# Antibody substitutions at the surface of a 29.5 kD Nostocales protein

The starting design is an antibody Fv that sits across a strand, a loop and a helix of a 29.5 kD protein from Nostocales, possibly represented here by one domain. Structures are predicted, and every binding outcome is computed from them rather than measured.

Target: MGDDPKTSAPSNIATNSTIFDTTQIAEARSFFQKRWQPPSGLTQTLEYSLTVDVDGSIARILPLNKPAREFIDNTGIPAIGKPFVSGNKSGQNIRIRVVFSPDGKVKTFSESE

Starting design: VH: DVQLVESGGGLVQPGGSRKLSCAASGFTFSEYYMHWVRQAPEMGLEWVAYINNYGNETYYGDTVKGRFTISRDNPKNTLFLQMTSLRSEDTAMYYCARNGSIDSDDGRSMAYWGQGTSVTVSS VL: NIMLTQSPSSLAVSAGERVTMSCKSTQSLYSKTLNEDYLAWYQQKPGQSPKLLIYWASNRASGVPDRFTGSGSGTDFTLTINSVQPEDLAVYYCHQDRGDMTFGGGTKLEIK

Backbone model:
Amino acid sequence: MGDDPKTSAPSNIATNSTIFDTTQIAEARSFFQKRWQPPSGLTQTLEYSLTVDVDGSIARILPLNKPAREFIDNTGIPAIGKPFVSGNKSGQNIRIRVVFSPDGKVKTFSESE
Amino acid sequence: DVQLVESGGGLVQPGGSRKLSCAASGFTFSEYYMHWVRQAPEMGLEWVAYINNYGNETYYGDTVKGRFTISRDNPKNTLFLQMTSLRSEDTAMYYCARNGSIDSDDGRSMAYWGQGTSVTVSS
Amino acid sequence: NIMLTQSPSSLAVSAGERVTMSCKSTQSLYSKTLNEDYLAWYQQKPGQSPKLLIYWASNRASGVPDRFTGSGSGTDFTLTINSVQPEDLAVYYCHQDRGDMTFGGGTKLEIK
Repeated sequence: MGDDPKTSAPSNIATNSTIFDTTQIAEARSFFQKRWQPPSGLTQTLEYSLTVDVDGSIARILPLNKPAREFIDNTGIPAIGKPFVSGNKSGQNIRIRVVFSPDGKVKTFSESE
Repeated sequence: DVQLVESGGGLVQPGGSRKLSCAASGFTFSEYYMHWVRQAPEMGLEWVAYINNYGNETYYGDTVKGRFTISRDNPKNTLFLQMTSLRSEDTAMYYCARNGSIDSDDGRSMAYWGQGTSVTVSS
Repeated sequence: NIMLTQSPSSLAVSAGERVTMSCKSTQSLYSKTLNEDYLAWYQQKPGQSPKLLIYWASNRASGVPDRFTGSGSGTDFTLTINSVQPEDLAVYYCHQDRGDMTFGGGTKLEIK
């Protein structure tokens, strides 16, 4: 009887999707996923580059494409200086790429790495 | 230093075709959205088209939609404008332009411009 | 499309004078989220390419002298040159990128 530690526990397949996000990236996706309601007739994604201060507030909002400029007020992006995500212990601002899709999905990625 | 150099202009007959090029240097070309803007002789500026940094999202002004195609070759640092079904009102100086840095507060306005290449559509 | 109307179409002033020119939009260019307007000003000197002067209605681009001031919000915008210099001879264009990108018709500034 030598059932050593369950050998199936580590798996690259299952955990790859959960490794994509830092805490702030995952918080950002959750924040927007709760709020994003695509405007009627939207056919293209909205792309933003967000800069987040060390205290987790919005420092900069950069709309990257035409729909991002047109529909920025529909996204729920907080105004500059408003609370957004948890504070960052690294002492450096972080950039988050945010993609709002017409199907209602939101994706977030780190840009600073 | 950022440099944008347009080429490929010249005289063309109505109904003809022409492909303009913009050679980019001094920055990482594949990170920036790019534009074409034109100016007819003694007239104002008219925005023509822009393309995202990957080349898979394109936008056109109403006067050129369906006739012009913006594209880019990122490995060669080159922006293109393929023009077809040319008309006399397409006669203009054609500029390529780049948005400001993603890290700056310039509001994504067209901060860098080439010197232009002239297209004349005449019989 | 959002249309921009500039006035006057041209003017001539002496060096050192204060100049204002107007840009009016058919739709609001203001974004609540940004607290900024999608309005820029470009300068085009004779024989030269356009140069960005002002972005988001009131922010000077790098290297632009502080005699250039952009103001206004919503639909009404103004470019002011506080003490015009001989090198300011140019056509000034406003530009919006709220939606489809459009330019105003331009204001030609001449120095007497």

Antibody residues are labelled HC (heavy chain) or LC (light chain) and numbered sequentially along each chain. Unlabelled residues belong to the target.

HC CDR3 lies against strand residues Arg60, Leu62 and Arg95, while HC CDR1 and CDR2 cover Leu64 through Pro67. LC CDR1 packs against Ile61, Ile72 and Ile77 and hydrogen-bonds to Asp73. LC CDR3 meets the helix at Lys66 and Arg69.

## Asparagine in place of HC Glu57 and leucine in place of HC Ser104

Computed binding goes down sharply for this mutant. In the starting design, HC Glu57 in CDR2 hydrogen-bonds to Asn65, and the backbone of HC Ser104 in CDR3 bonds to Arg60. The mutant cannot be placed reliably, so its contacts are unknown and neither substitution can be singled out.

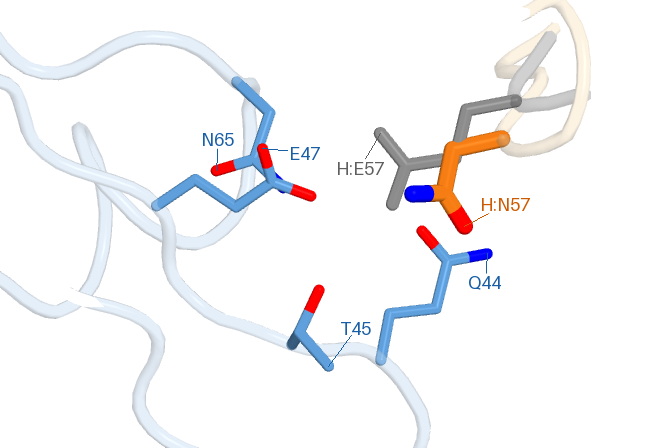
Asparagine in place of HC Glu57 near Gln44 and Asn65, with the old side chain gray, the new one orange and target residues blue. Throughout, dashed lines are the polar contacts of just the one model drawn; the description keeps to bonds found in a majority of the models.

## Tryptophan in place of HC Ser101

This substitution is predicted to impair binding severely. The CDR3 serine only grazes Arg60, and the mutant has no dependable pose. A bulky indole may crowd the strand or distort the loop.

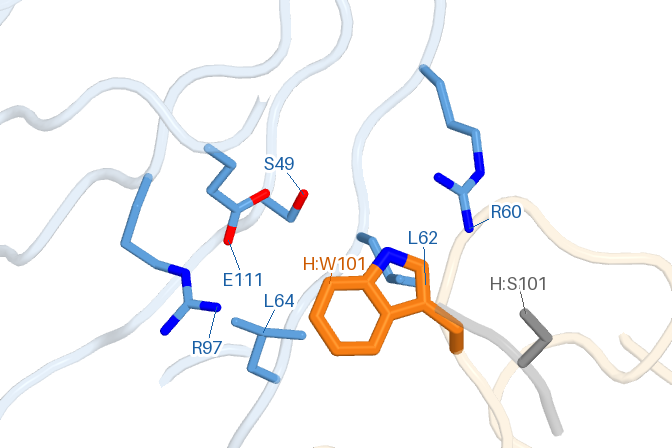
Tryptophan in place of HC Ser101, overlaid on the earlier pose near Arg60, Leu62 and Leu64.

## Arginine in place of LC Tyr38

Computed binding falls steeply. The CDR1 tyrosine packs against Arg69 and hydrogen-bonds to its backbone, whereas the mutant's position is uncertain. Exchanging the ring for a positive charge beside Arg69 plausibly costs packing and adds repulsion.

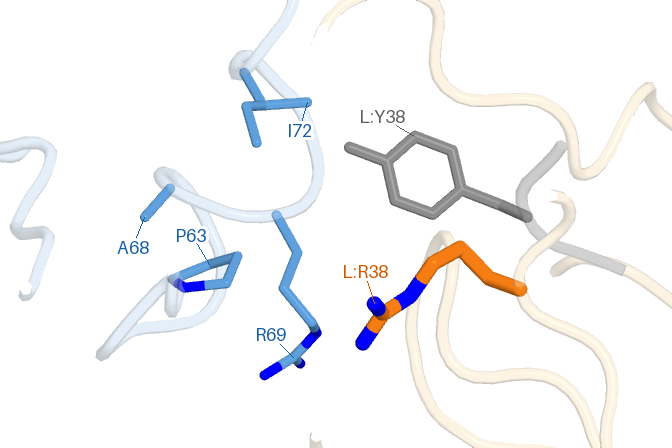
Arginine in place of LC Tyr38 beside Pro63 and Arg69.

## Isoleucine in place of LC Leu34 and arginine in place of LC Tyr38

Together these are predicted to impair binding greatly, and no credible pose emerges. LC Leu34 in CDR1 originally rests against Ile61 and Ile72. Since the arginine alone causes a large drop, the isoleucine's own effect remains unknown. The starting design remains the working design.

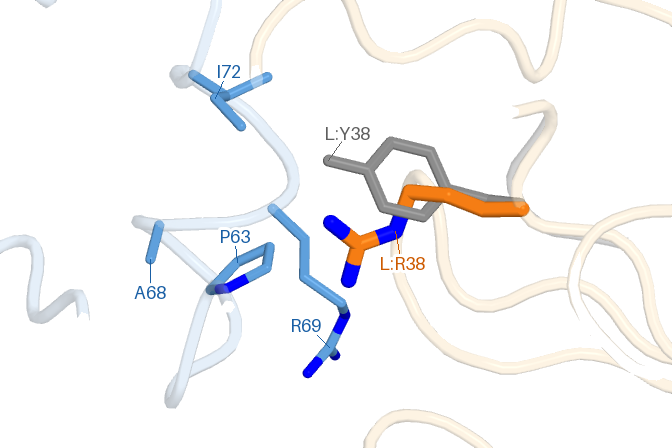
Arginine in place of LC Tyr38, overlaid on the earlier pose near Pro63, Arg69 and Ile72.

## Serine in place of LC Asp97 and aspartate in place of LC Met101

Computed binding goes up. Both positions lie in CDR3, facing Arg69. LC Ser97 keeps the backbone hydrogen bond to it but loses the packing, while LC Asp101 forms a salt bridge where methionine made only glancing contact. Moving the negative charge to where it can pair with Arg69 is a likely explanation, though neither change is tested alone. Both enter the working design.

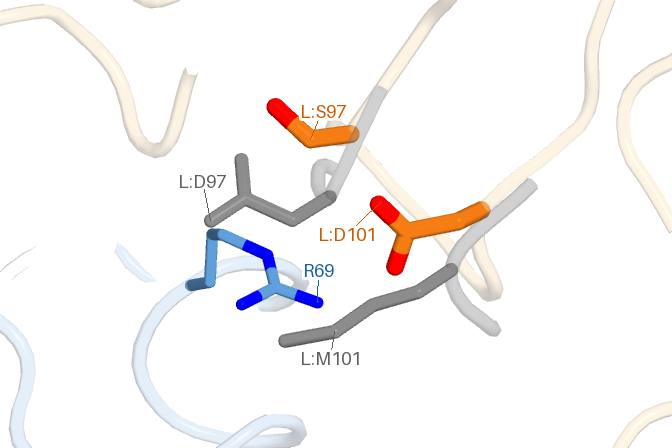
Serine in place of LC Asp97 and aspartate in place of LC Met101 around Arg69.

## Lysine in place of LC Gly99

The lysine is predicted to improve binding and is carried forward. Glycine at this CDR3 position only brushes Arg69 and Glu70. Lysine packs against Glu70 and makes a backbone hydrogen bond to Lys66, suggesting that a long, positive side chain suits this acidic spot. Elsewhere, HC Tyr59 gains a hydrogen bond to Gln44 and LC Trp56 packs against Leu62, while LC Asp100 stops packing against Lys66.

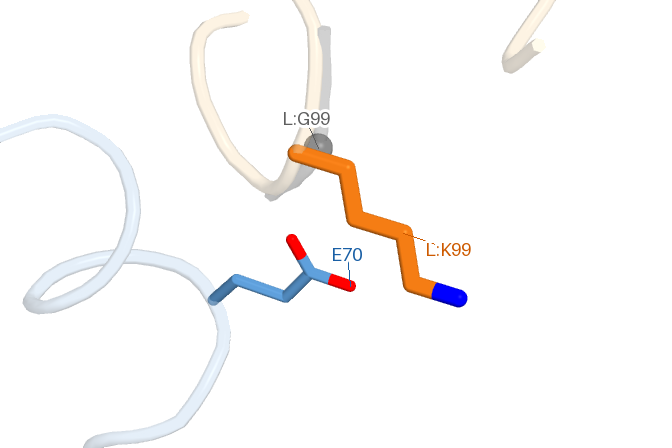
Lysine in place of LC Gly99 next to Glu70.

## Glutamate in place of HC Asp103 and phenylalanine in place of LC Tyr38

With this pair, computed binding rises, and both join the working design. The longer HC Glu103 in CDR3 keeps the salt bridge to Arg95 and adds packing against it. LC Phe38 gives up the hydrogen bond to the Arg69 backbone but still packs against Pro63 and Arg69. The ring therefore appears to matter more than the hydroxyl, although the gain cannot be assigned to either substitution.

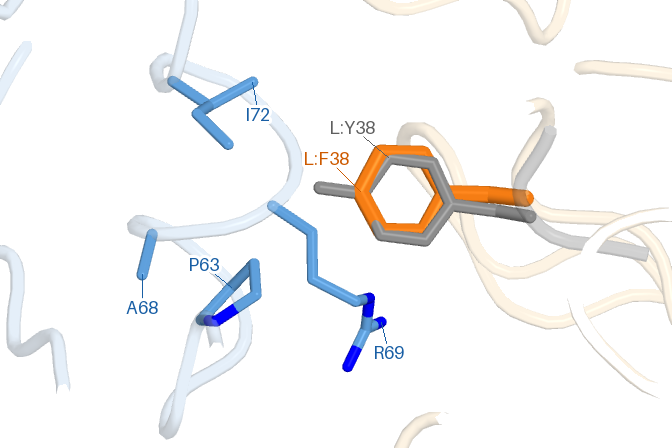
Phenylalanine in place of LC Tyr38 beside Pro63 and Arg69.

## Valine in place of HC Tyr54 and serine in place of LC Lys32

Computed binding is essentially unchanged, and the working design stands. HC Tyr54 in CDR2 has no consistent target contact, and valine merely skims Ser11. In CDR1, LC Ser32 loses the lysine's packing against Asp73 but preserves the backbone hydrogen bond.

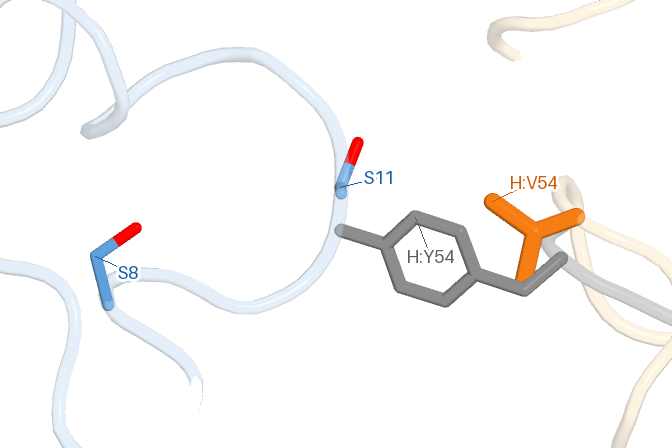
Valine in place of HC Tyr54 near Ser8 and Ser11.

## Aspartate in place of HC Ser101 and serine in place of LC Lys32

This combination is predicted to impair binding and is dropped. HC Ser101 lightly touches Leu62, whereas aspartate makes no lasting contact. LC Ser32 again keeps only its backbone bond to Asp73. Its tolerance in the previous mutant points to the aspartate, though so small a contact change does not explain the decline.

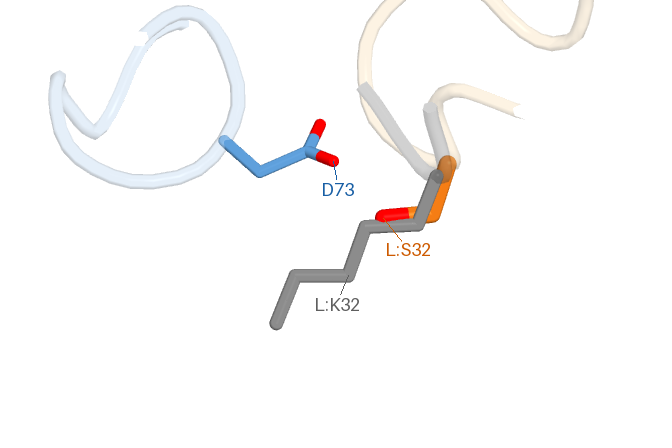
Serine in place of LC Lys32 beside Asp73.

## Serine in place of LC Lys32

On its own, the serine leaves computed binding about level and is not adopted. The backbone bond to Asp73 survives, while packing against it is lost, as is that of HC Tyr59 against Pro67. The lysine side chain seems dispensable, which further implicates HC Asp101 in the preceding decline.

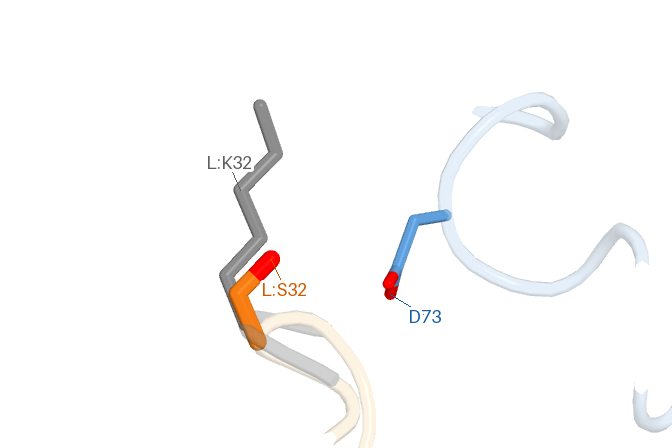
Serine in place of LC Lys32, shown with Asp73.

## Histidine in place of HC Glu103 and tyrosine in place of LC Leu34

Computed binding goes down by a wide margin, so neither is kept. HC His103 loses the salt bridge and packing with Arg95. LC Tyr34 extends the leucine's Ile61 contact to Ile72 and Ile80 and hydrogen-bonds to the Ile61 backbone. HC Tyr59 gains contact with Asn65, but HC Arg108 releases Leu64 and LC Trp56 leaves Leu62. The missing charge pair may be responsible, or the larger ring may displace its neighbours.

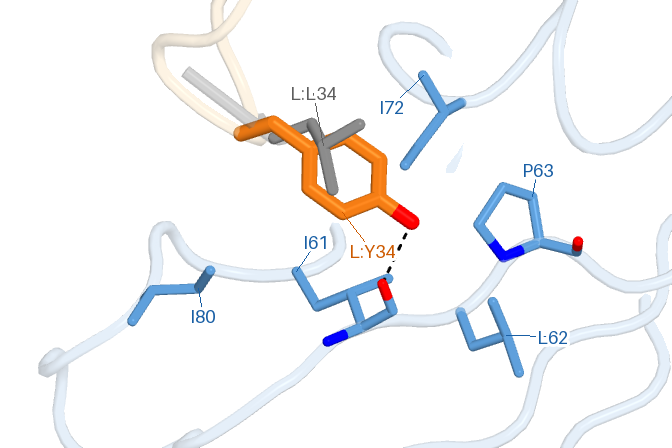
Tyrosine in place of LC Leu34 among Ile61, Ile72 and Ile80.

## Phenylalanine in place of LC Tyr30

Predicted binding holds steady, and the working design keeps tyrosine. Either ring at this CDR1 position scarcely reaches Asp73, so the hydroxyl probably contributes little.

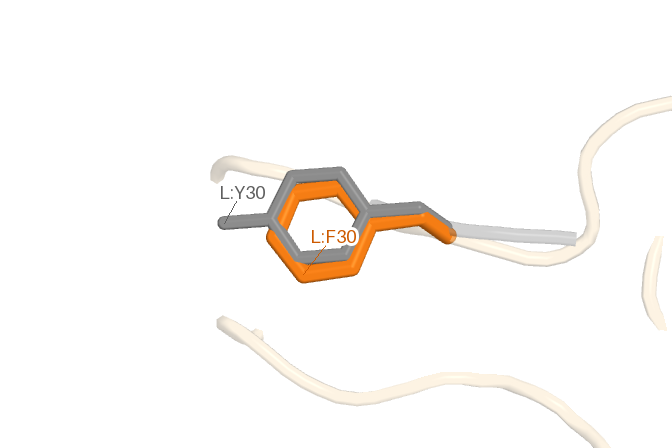
Phenylalanine in place of LC Tyr30, with no target residue close enough to draw.

## Glutamate in place of HC Asn99 and glycine in place of HC Arg108

These CDR3 substitutions make no appreciable difference to computed binding and are not retained. HC Glu99 forms a salt bridge with Arg69 where asparagine had no stable contact. HC Gly108 forfeits the arginine's packing against Leu62 and Leu64 and its hydrogen bond to the Leu64 backbone.

The pose also shifts. LC Lys99 pairs with Glu70, HC Asp105 reaches Leu62 and LC Leu34 meets Ile72, but HC Tyr33 leaves Leu64 and Asn65, and HC Ile102 loses its bond to Arg60. Gains and losses apparently cancel.

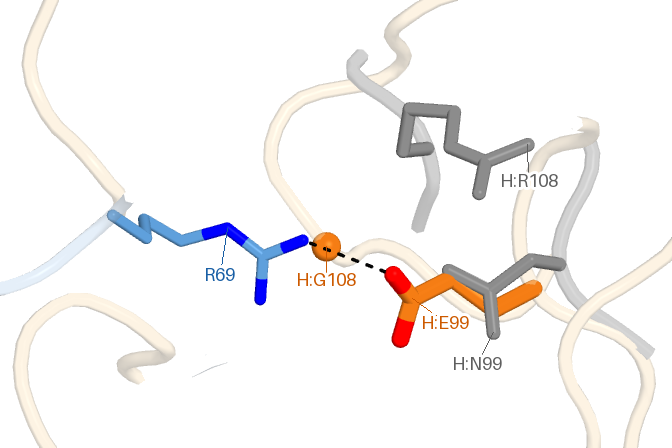
Glutamate in place of HC Asn99 and glycine in place of HC Arg108 near Arg69, with the earlier binder overlaid on the new pose.

## Valine in place of HC Ile102 and phenylalanine in place of LC Tyr30

Computed binding stays much the same, as does the working design. HC Val102 in CDR3 preserves both the backbone bond to Arg60 and the packing against Leu62, so a smaller branched side chain appears sufficient. LC Phe30 remains marginal to Asp73.

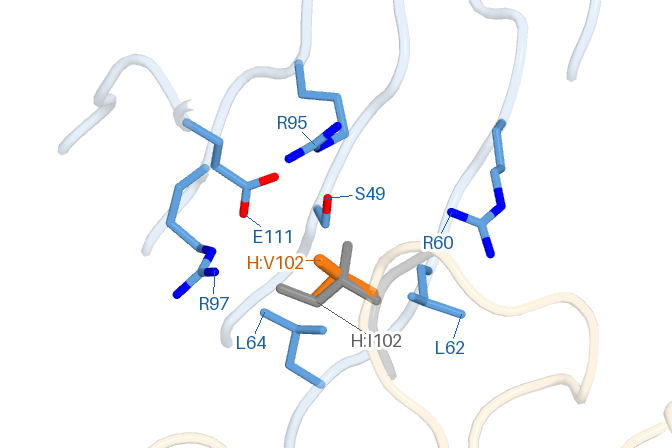
Valine in place of HC Ile102 near Arg60 and Leu62.

## The final design and the target's preferences

The best design carries HC Glu103 with LC Phe38, Ser97, Lys99 and Asp101. Its predicted binding is far better than the starting design's, and its interface is modelled with confidence.

Final design: VH: DVQLVESGGGLVQPGGSRKLSCAASGFTFSEYYMHWVRQAPEMGLEWVAYINNYGNETYYGDTVKGRFTISRDNPKNTLFLQMTSLRSEDTAMYYCARNGSIESDDGRSMAYWGQGTSVTVSS VL: NIMLTQSPSSLAVSAGERVTMSCKSTQSLYSKTLNEDFLAWYQQKPGQSPKLLIYWASNRASGVPDRFTGSGSGTDFTLTINSVQPEDLAVYYCHQSRKDDTFGGGTKLEIK

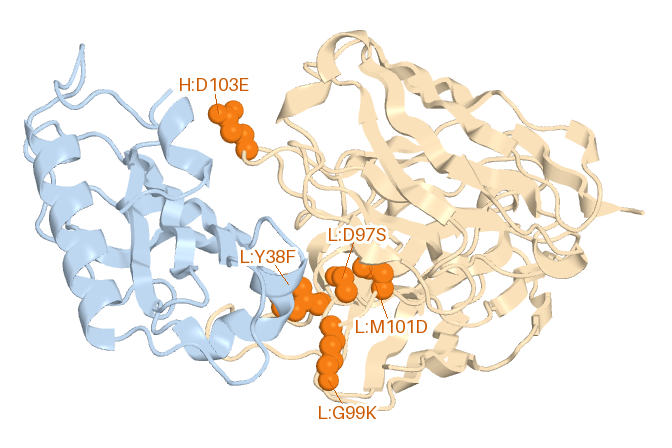
The final complex, with the target pale blue, the binder pale orange and side chains that differ from the start as orange spheres.

Along the helix, the predictions favor complementary charges: an acid at LC 101 for Arg69, lysine at LC 99 beside Glu70, and LC Arg98 paired with Asp73. An aromatic ring at LC 38 covers Pro63 and Arg69, while LC Ser31, Thr33 and the backbone of LC 32 hydrogen-bond to Asp73.

On the strands, they favor glutamate at HC 103 for Arg95, isoleucine or valine at HC 102 against Leu62, and a small, neutral serine at HC 101. HC Tyr33, Tyr50, Glu57 and Tyr59 hold the stretch from Leu64 to Pro67. LC 30, LC 32 and HC 54 tolerate the side-chain changes tried.

The predictions argue against arginine at LC 38 and tryptophan, or probably aspartate, at HC 101. Two pairs are also disfavored, with individual effects unresolved: HC Asn57 with HC Leu104, and HC His103 with LC Tyr34.